# Reading the interface of a minibinder for an IclR family regulator

The starting design is a helical, 90-residue minibinder that rests against helices and adjoining loops of its target, an IclR family transcriptional regulator from Actinomycetes.

Target sequence: MTVDDARDGGANSVLGKARLILEAFELDDDSLTLTEIVARTGISKATVHRLNQELLEWGMLERIGLEYRLGMRAFELGTRVPRFRVLRDAVRPYMESLHHQTREAVHLAVRDGLEVLYLEKVAGAPQSARPSRIAGRLPLHSTATGKVLLAFGQPGLVEEVMGGGPLQRVTPTTIVLPGLLLDQLRRVRADGYATEIEETTAGYGSVAVPIFGASGMLLASLSLTTPVVRSDVARHAALLRSVSQKVAAGHAIN

Starting binder sequence: MSYEEFLKKSGGNPAAQYAAYIIYEVLQKNKKKGSSIEESVKEAIERLKENGFSKKSIKAAIKNLEEFKKEFGEKDMEEIKKLVIKLLNE

This is the structural model for those sequences.
């Protein structure tokens, strides 16, 4: 599977170039120099400089010395996304309770295209010192949240993921064999939760459950992530299922 | 044949490649248990349909199954292909 050609097909338009500049900023970047943005985008220095001035005026970028970082307008626009706002508001109190009870990291994630997109995280200070996964994207096949989204998602989603080419081996233990993945998904459907052990990050595992709306439609996945040495799948699955049931009974989300 | 070797050698649609490899995996696992080819192909098709693989992709996988001819033999490969077609039409 090659990189999505749609990203490259828009590179010549002013909006397409602005997109490439904004997307050059990774989750771990605090700021980038003009030269770094040029290198990451492949856009000429003169053009990046000119577009950066427009992005600064809009507030999508801000300047720190000789460097640029994403501006507060980006935050404002992101928080206005209705799907994120409604879902987060309904689930976040339960996420806080789960963290209080377990002291482990809690994540809320949705499917966006063929990836897991993380919408919210509740974690303690040691867990917060790690790079945030909010607005980060991960593969569907390797994450507990992704296995939930595959197992309970619409028909054809698994075929579509596999149609994208070889499944990425994120760690030495990532399950990439098609038969093994399908076996996992069958178990997830039967059990009502998914697990993954060190498939995304060495030393860590996760348990995840589906979040259904009032119509029975899959809206999201909710997970607990722990170091393997503190793994407690049975307890974590039970806690997560209780939340899933409460959210569904609340009828607050469509 | 390993999954990675198969993907490199096998052409065509990635969904068809995966469908063929899933059929292969079920056949290999079930051969060790003594299951019949018919039982194994039926199981493989059920797993593919359960996960939303289209009839088009499964039918296309028949071409990709040729990569396993050495492991199954010509007679068994023809039986496997015939069973796949039969089960898709049911």
């Amino acid at each position: 599977m090659t990189v999505d050609d749609a990203r490259d097909g828009g590179a010549n338009s002013v909006l397409g170039k602005a997109r490439l500049i904004l997307e050059a900023f990774e989750l771990d970047d605090d700021s980038l120099t003009l030269t770094e943005i040029v290198a990451r985008t492949g856009i000429s220095k003169a053009t990046v400089h000119r577009l950066n001035q427009e992005l600064l005026e809009w507030g999508m970028l801000e300047r720190i010395g000789l460097e640029y970082r994403l501006g507060m307008r980006a935050f404002e626009l992101g928080t206005r996304v209705p799907r994120f706002r409604v879902l987060r508001d309904a689930v976040r109190p339960y996420m806080e309770s789960l963290h209080h009870q377990t002291r482990e990291a809690v994540h809320l994630a949705v499917r966006d295209g063929l990836e897991v997109l993380y919408l919210e995280k509740v974690a303690g200070a040691p867990q917060s010192a790690r790079p945030s996964r909010i607005a980060g994207r991960l593969p569907l096949h390797s994450t507990a949240t992704g296995k939930v989204l595959l197992a309970f998602g619409q028909p054809g989603l698994v075929e579509e993921v596999m149609g994208g080419g070889p499944l990425q081996r994120v760690t030495p233990t990532t399950i990439v064999l098609p038969g093994l993945l399908l076996d996992q998904l069958r178990r997830v459907r039967a059990d009502g939760y998914a697990t993954e052990i060190e498939e995304t990050t060495a030393g860590y595992g996760s348990v995840a459950v589906p979040i259904f709306g009032a119509s029975g439609m899959l809206l999201a996945s909710l997970s607990l992530t722990t170091p393997v040495v503190r793994s407690d799948v049975a307890r974590h699955a039970a806690l997560l299922r209780s939340v899933s049931q409460k959210v569904a009974a609340g009828h607050a989300i469509n | 044949m390993s999954y990675e070797e198969f993907l490199k050698k096998s052409g065509g649609n990635p969904a068809a490649q995966y469908a063929a490899y899933i059929i292969y995996e079920v056949l290999q696992k079930n051969k060790k248990k003594g299951s019949s080819i018919e039982e194994s192909v039926k199981e493989a098709i059920e797993r593919l349909k359960e996960n939303g693989f289209s009839k088009k992709s499964i039918k296309a996988a028949i071409k990709n199954l040729e990569e396993f001819k050495k492991e199954f033999g010509e007679k068994d490969m023809e039986e496997i292909k015939k069973l796949v077609i039969k089960l898709l039409n049911e």

All structures and binding changes here are computed predictions, not measurements. Residues numbered above 150 belong to the target, and all others named belong to the binder.

The binder's Y18, I22, N51 and F53 cover a nonpolar patch formed by the target's V158, M162, P178 and L182. Around it, S54 and S57 hydrogen-bond to E159, while R47 and E50 form salt bridges with D183 and R186, respectively. Each variant is built on and compared with the baseline, the best design so far.

## 1. E25D+R47E

Q: Does E25D+R47E make this a better binder?

A: No, it is predicted to be a worse one. In the baseline, E25 and R47 both hydrogen-bond to the backbone of target G179, and R47 pairs with D183. The variant has no reliable placement. Aspartate may fall short of G179, and glutamate probably repels D183.

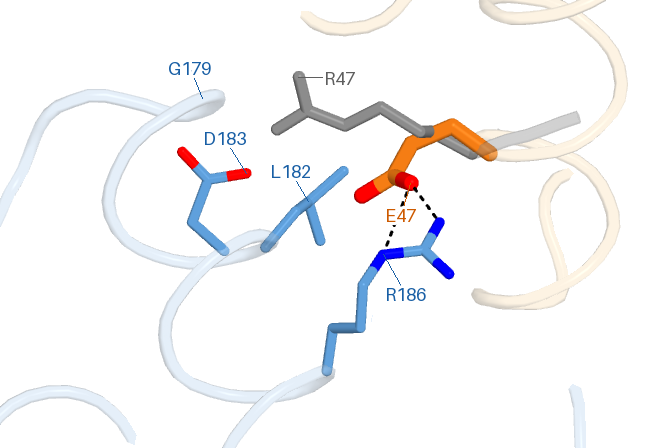
R47E beside target G179, D183 and R186, with the old side chain gray, the new one orange and target residues blue. In every panel, a dashed line is a polar contact in that particular model; the text goes by what most predictions agree on, which may be fewer bonds.

## 2. S57T

Q: Does S57T hurt or help binding?

A: It helps in the prediction, and is carried forward. This helix 4 position keeps its hydrogen bond to target E159 and now also packs against it, plausibly through threonine's extra methyl group. Elsewhere, P14 gains contact with G165, while A15 eases away from E159.

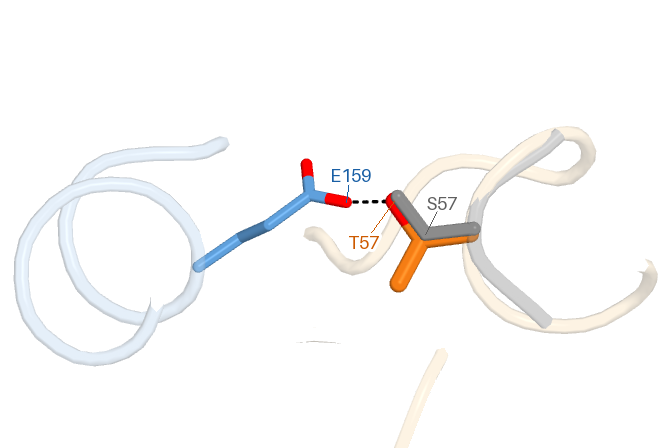
S57T beside target E159.

## 3. Y18T+F53K

Q: Is the Y18T+F53K variant expected to keep, gain or lose binding?

A: It is likely to lose a great deal. Both original rings lie against target M162, and Y18 also hydrogen-bonds to the backbone of G165 and L167. No convincing complex emerges. A lysine charge on the nonpolar patch may be costly, though the two effects cannot be separated.

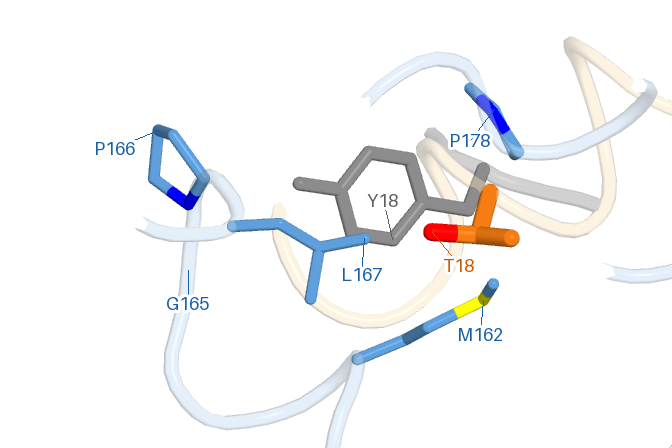
Y18T laid onto the baseline pose, near target M162, G165, L167 and P178.

## 4. I22P+F53M

Q: Does I22P+F53M improve the binder?

A: No, predicted binding is far worse. I22 normally covers target P178 and L182, and F53 covers E159 and M162, but the variant cannot be placed with confidence. Proline probably disrupts helix 2, and flexible methionine may substitute poorly for a flat ring.

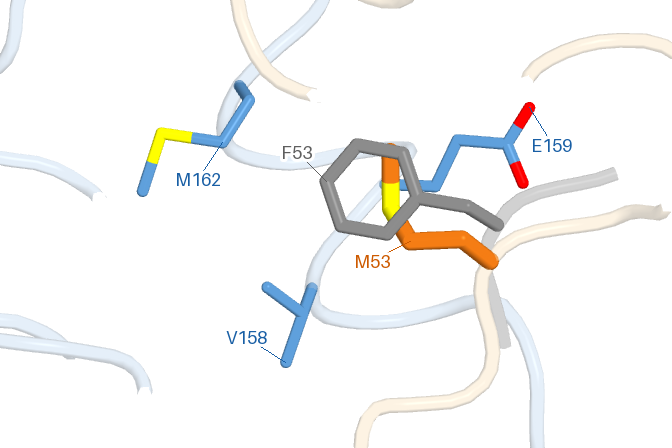
F53M near target V158, E159 and M162.

## 5. N51K+S54E

Q: Would you say N51K+S54E hurts or helps?

A: It hurts modelled binding badly. In the baseline, N51 sits against target V158 and L182 and hydrogen-bonds to R189, while S54 bonds to E159. The new contacts are uncertain, but both replacements could bring like charges together: lysine near R189 and glutamate near E159.

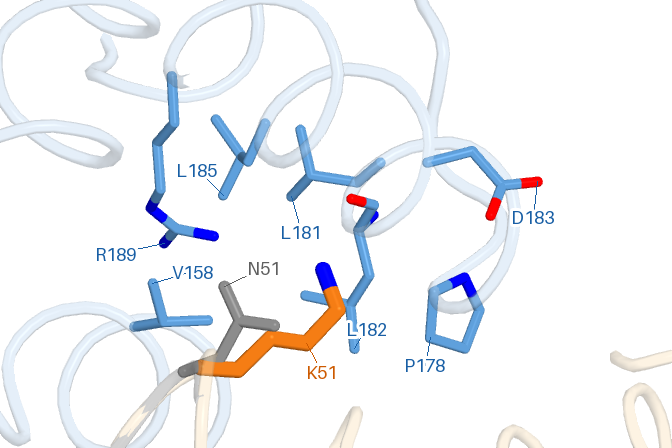
N51K laid onto the baseline pose, near target V158, L182, L185 and R189.

## 6. Y18A+S35I

Q: Should we expect Y18A+S35I to keep, gain or lose binding?

A: Expect a large gain, making this the new baseline. A18 still touches target M162 and P178, although tyrosine's hydrogen bonds disappear, as does a salt bridge from E50 to R189. Loop position 35 makes no lasting target contact before or after. A smaller residue at 18 may let helix 2 settle more comfortably, but an indirect contribution from I35 remains possible.

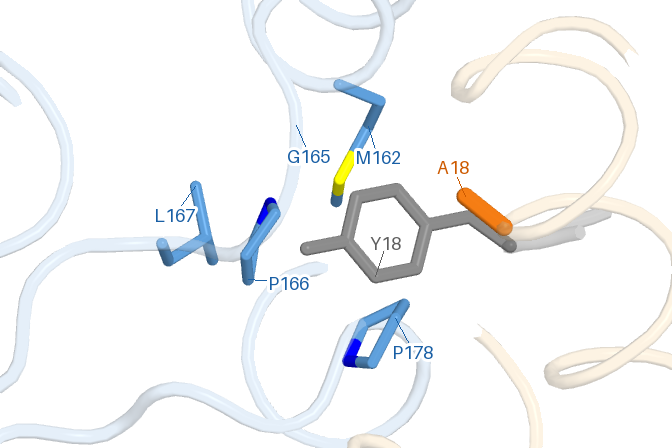
Y18A beside target M162, G165, L167 and P178.

## 7. N51F

Q: Does N51F make a better binder?

A: No, it is predicted to be about the same, so the baseline keeps N51. Phenylalanine retains contact with target V158 and L182 and trades the hydrogen bond to R189 for packing against L185, R186 and R189. E50 also gains polar contacts with R189. The added packing may merely offset the lost bond.

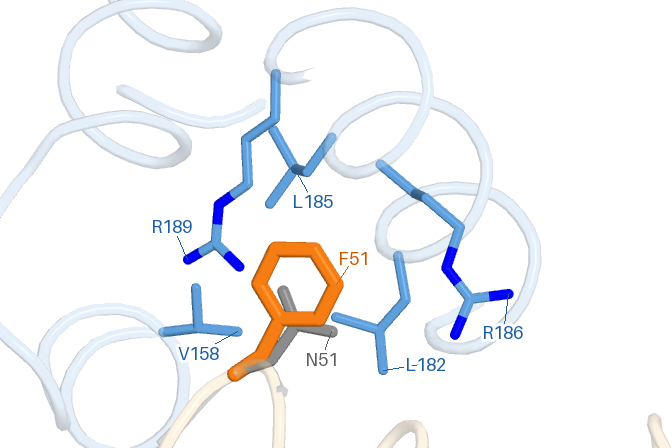
N51F among target V158, L182, L185, R186 and R189.

## 8. A18L+N51K

Q: Does A18L+N51K hurt or help binding?

A: It hurts greatly in the prediction, leaving no dependable bound arrangement. Leucine may crowd the spot where A18 meets target M162 and P178. Lysine, as in variant 5, would put a positive charge where N51 hydrogen-bonds to R189.

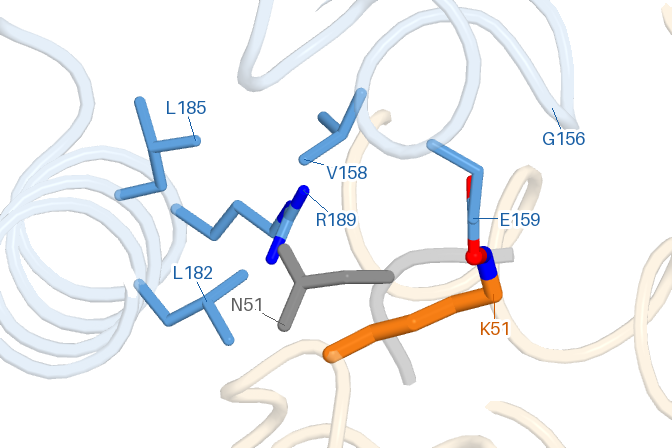
N51K near target V158, L182, L185 and R189.

## 9. A18R+F53M

Q: Is A18R+F53M likely to keep, gain or lose binding?

A: A large loss is predicted. A18 and F53 flank target M162 in the baseline, whereas the variant's position is unresolved. Arginine seems too long and polar for alanine's place, and methionine may not reproduce the ring's fit against V158 and M162.

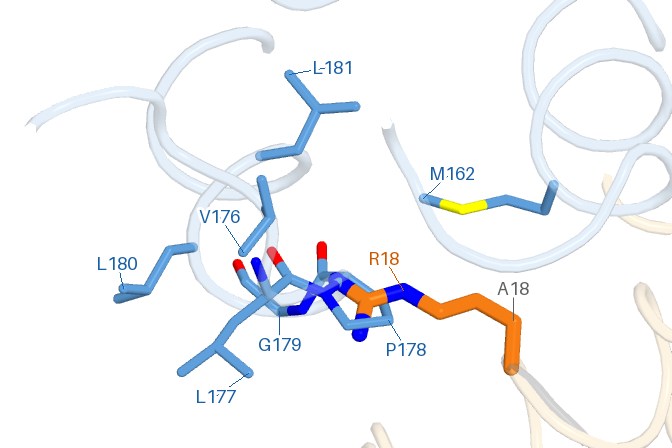
A18R laid onto the baseline pose, near target M162, L177, P178 and G179.

## 10. A15N+A18V

Q: Is the binder better with A15N+A18V?

A: No, its computed binding is worse. Position 15 only grazes the target either way, and V18 keeps alanine's partners, M162 and P178. Y21 gains contact with P178, but P14 leaves G163 and G165, and E25 loses its bond to G179. This suggests that the added bulk shifts helix 2.

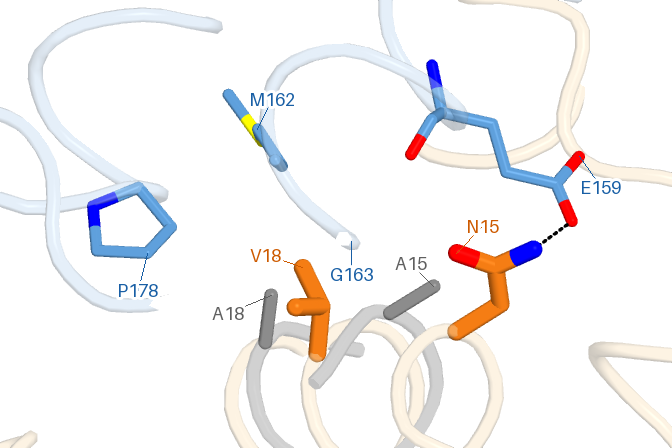
A15N+A18V beside target E159, M162, G163 and P178.

## 11. F53V+S54K

Q: Would F53V+S54K hurt or help?

A: It hurts predicted binding severely. In the baseline, this binder loop lays F53 across target V158, E159 and M162 and holds E159 through S54. The variant yields no trustworthy complex. Valine is probably too short, and lysine, despite its complementary charge, may miss serine's hydrogen-bond geometry.

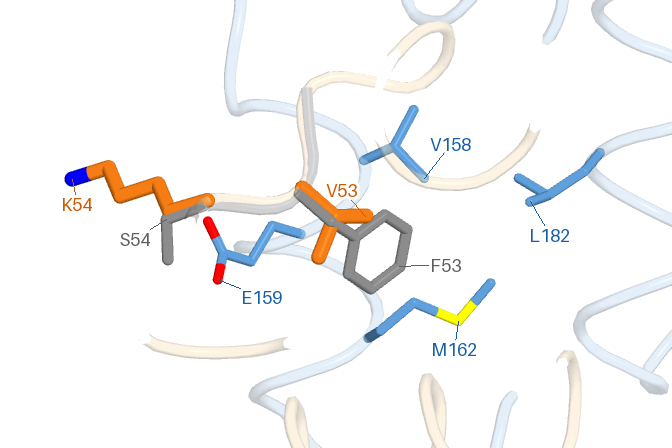
F53V+S54K laid onto the baseline pose, near target V158, E159, M162 and L182.

## 12. E50L+F53T

Q: Do you expect E50L+F53T to keep, gain or lose binding?

A: It is expected to lose heavily. Leucine cannot form E50's salt bridge with target R186, and threonine offers V158 and M162 much less nonpolar surface than F53. Either could matter, since the variant's placement is too uncertain to interpret.

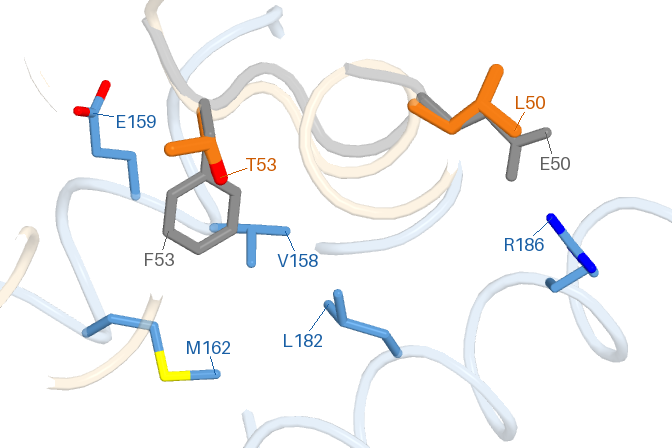
E50L+F53T laid onto the baseline pose, near target V158, E159, M162 and R186.

## 13. N51L+S54Y

Q: Does N51L+S54Y make this a better binder?

A: No, a far worse one as modelled. L51 touches target L182, L185 and R186 but gives up V158 and the bond to R189. Y54 reaches P155 and G156 and keeps its backbone bond to E159, while serine's side-chain bond is lost. Those missing bonds may outweigh the new packing, which also involves A15, Y21 and R47.

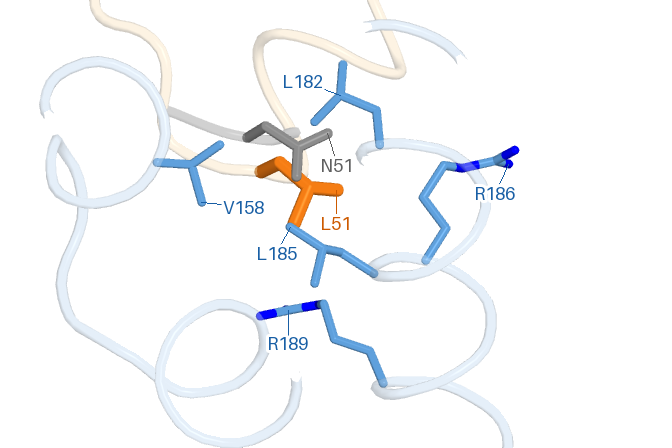
N51L among target V158, L182, L185, R186 and R189.

## 14. A15P+A18L

Q: Does A15P+A18L hurt or help?

A: It hurts computed binding sharply. P15 presses on target E159, which alanine only brushes, and L18 still meets M162 and P178. Y3, E4 and Y21 gain contacts, but P14 loses G163 and G165, and F53 loses V158. Leucine's bulk or proline's rigid backbone may tilt the binder.

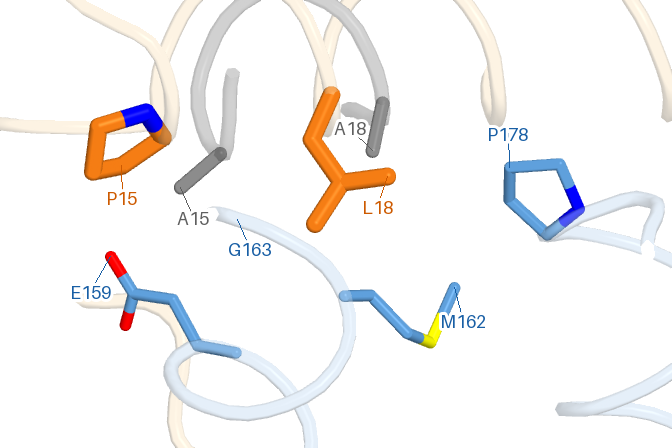
A15P+A18L beside target E159, M162, G163 and P178.

## 15. I22S+N51F

Q: Is I22S+N51F expected to keep, gain or lose binding?

A: It is expected to gain, and becomes the baseline. S22 keeps target P178 but releases L182. F51 packs as in variant 7 and adds a backbone hydrogen bond with G156, while Y21 reaches P178 and E25 bonds to the backbone of L180. Because N51F alone changes little, I22S appears to make the difference in this pairing, perhaps by leaving room for the binder to settle around L182.

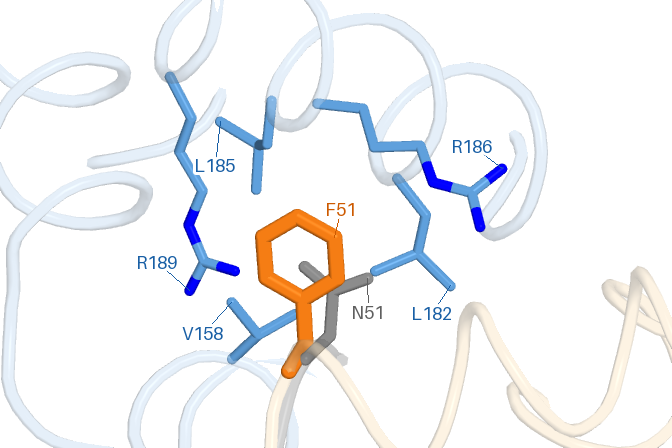
N51F with target V158, L182, L185, R186 and R189.

## 16. P14R+G52K

Q: Does P14R+G52K improve the binder?

A: No, predicted binding is about the same, and the baseline stands. R14 keeps target G163 and G165 and adds P166. K52 rests on P155, which glycine only skims, while F51 loses its backbone bond with G156. These peripheral gains and losses may cancel.

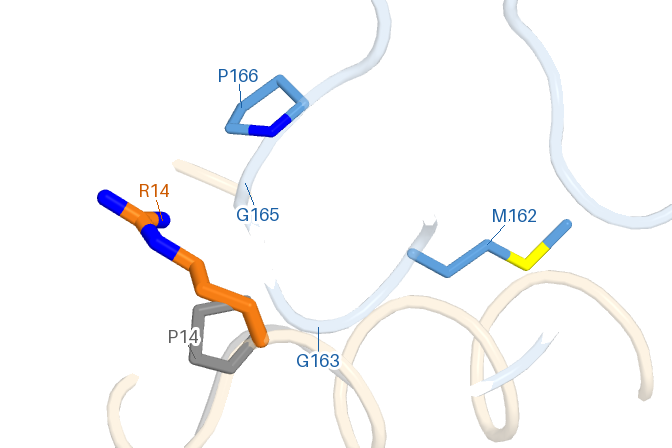
P14R beside target M162, G163, G165 and P166.

## What this target wants from a binder

The best design is variant 15, which carries Y18A+I22S+S35I+N51F+S57T. Its interface is modelled with confidence, and it is predicted to bind far better than the start.

Final binder sequence: MSYEEFLKKSGGNPAAQAAAYSIYEVLQKNKKKGISIEESVKEAIERLKEFGFSKKTIKAAIKNLEEFKKEFGEKDMEEIKKLVIKLLNE

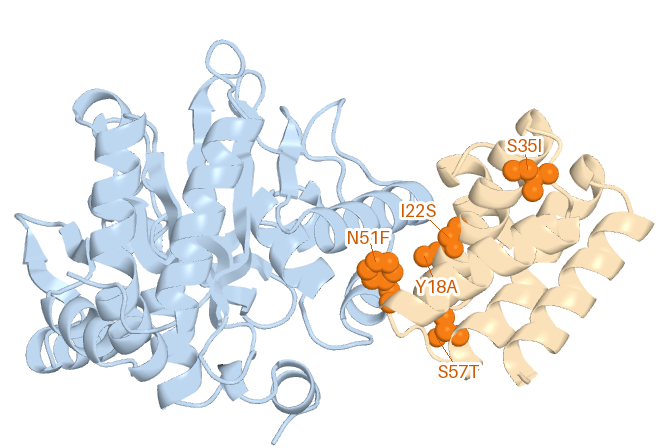
The final complex, with the target pale blue, the binder pale orange and side chains that differ from the start as orange spheres.

The predictions favor small side chains where helix 2 faces target M162 and P178: alanine at 18 and, alongside F51, serine at 22. They favor phenylalanine at 53 over V158 and M162, and, together with S22, at 51 against L182 and L185. Every variant that enlarges A18 or replaces F53 fares worse, although each also carries another replacement.

Around this core, they favor short hydroxyl side chains, S54 and T57, for target E159. The best design also retains E25 by the G179 backbone, R47 opposite D183 and E50 opposite R186. The paired replacements argue against lysine at 51, a negative charge at 47, large or charged residues at 54, and proline at 15 or 22. Overall, the predictions reward close fit and well-placed polar groups more reliably than extra contact.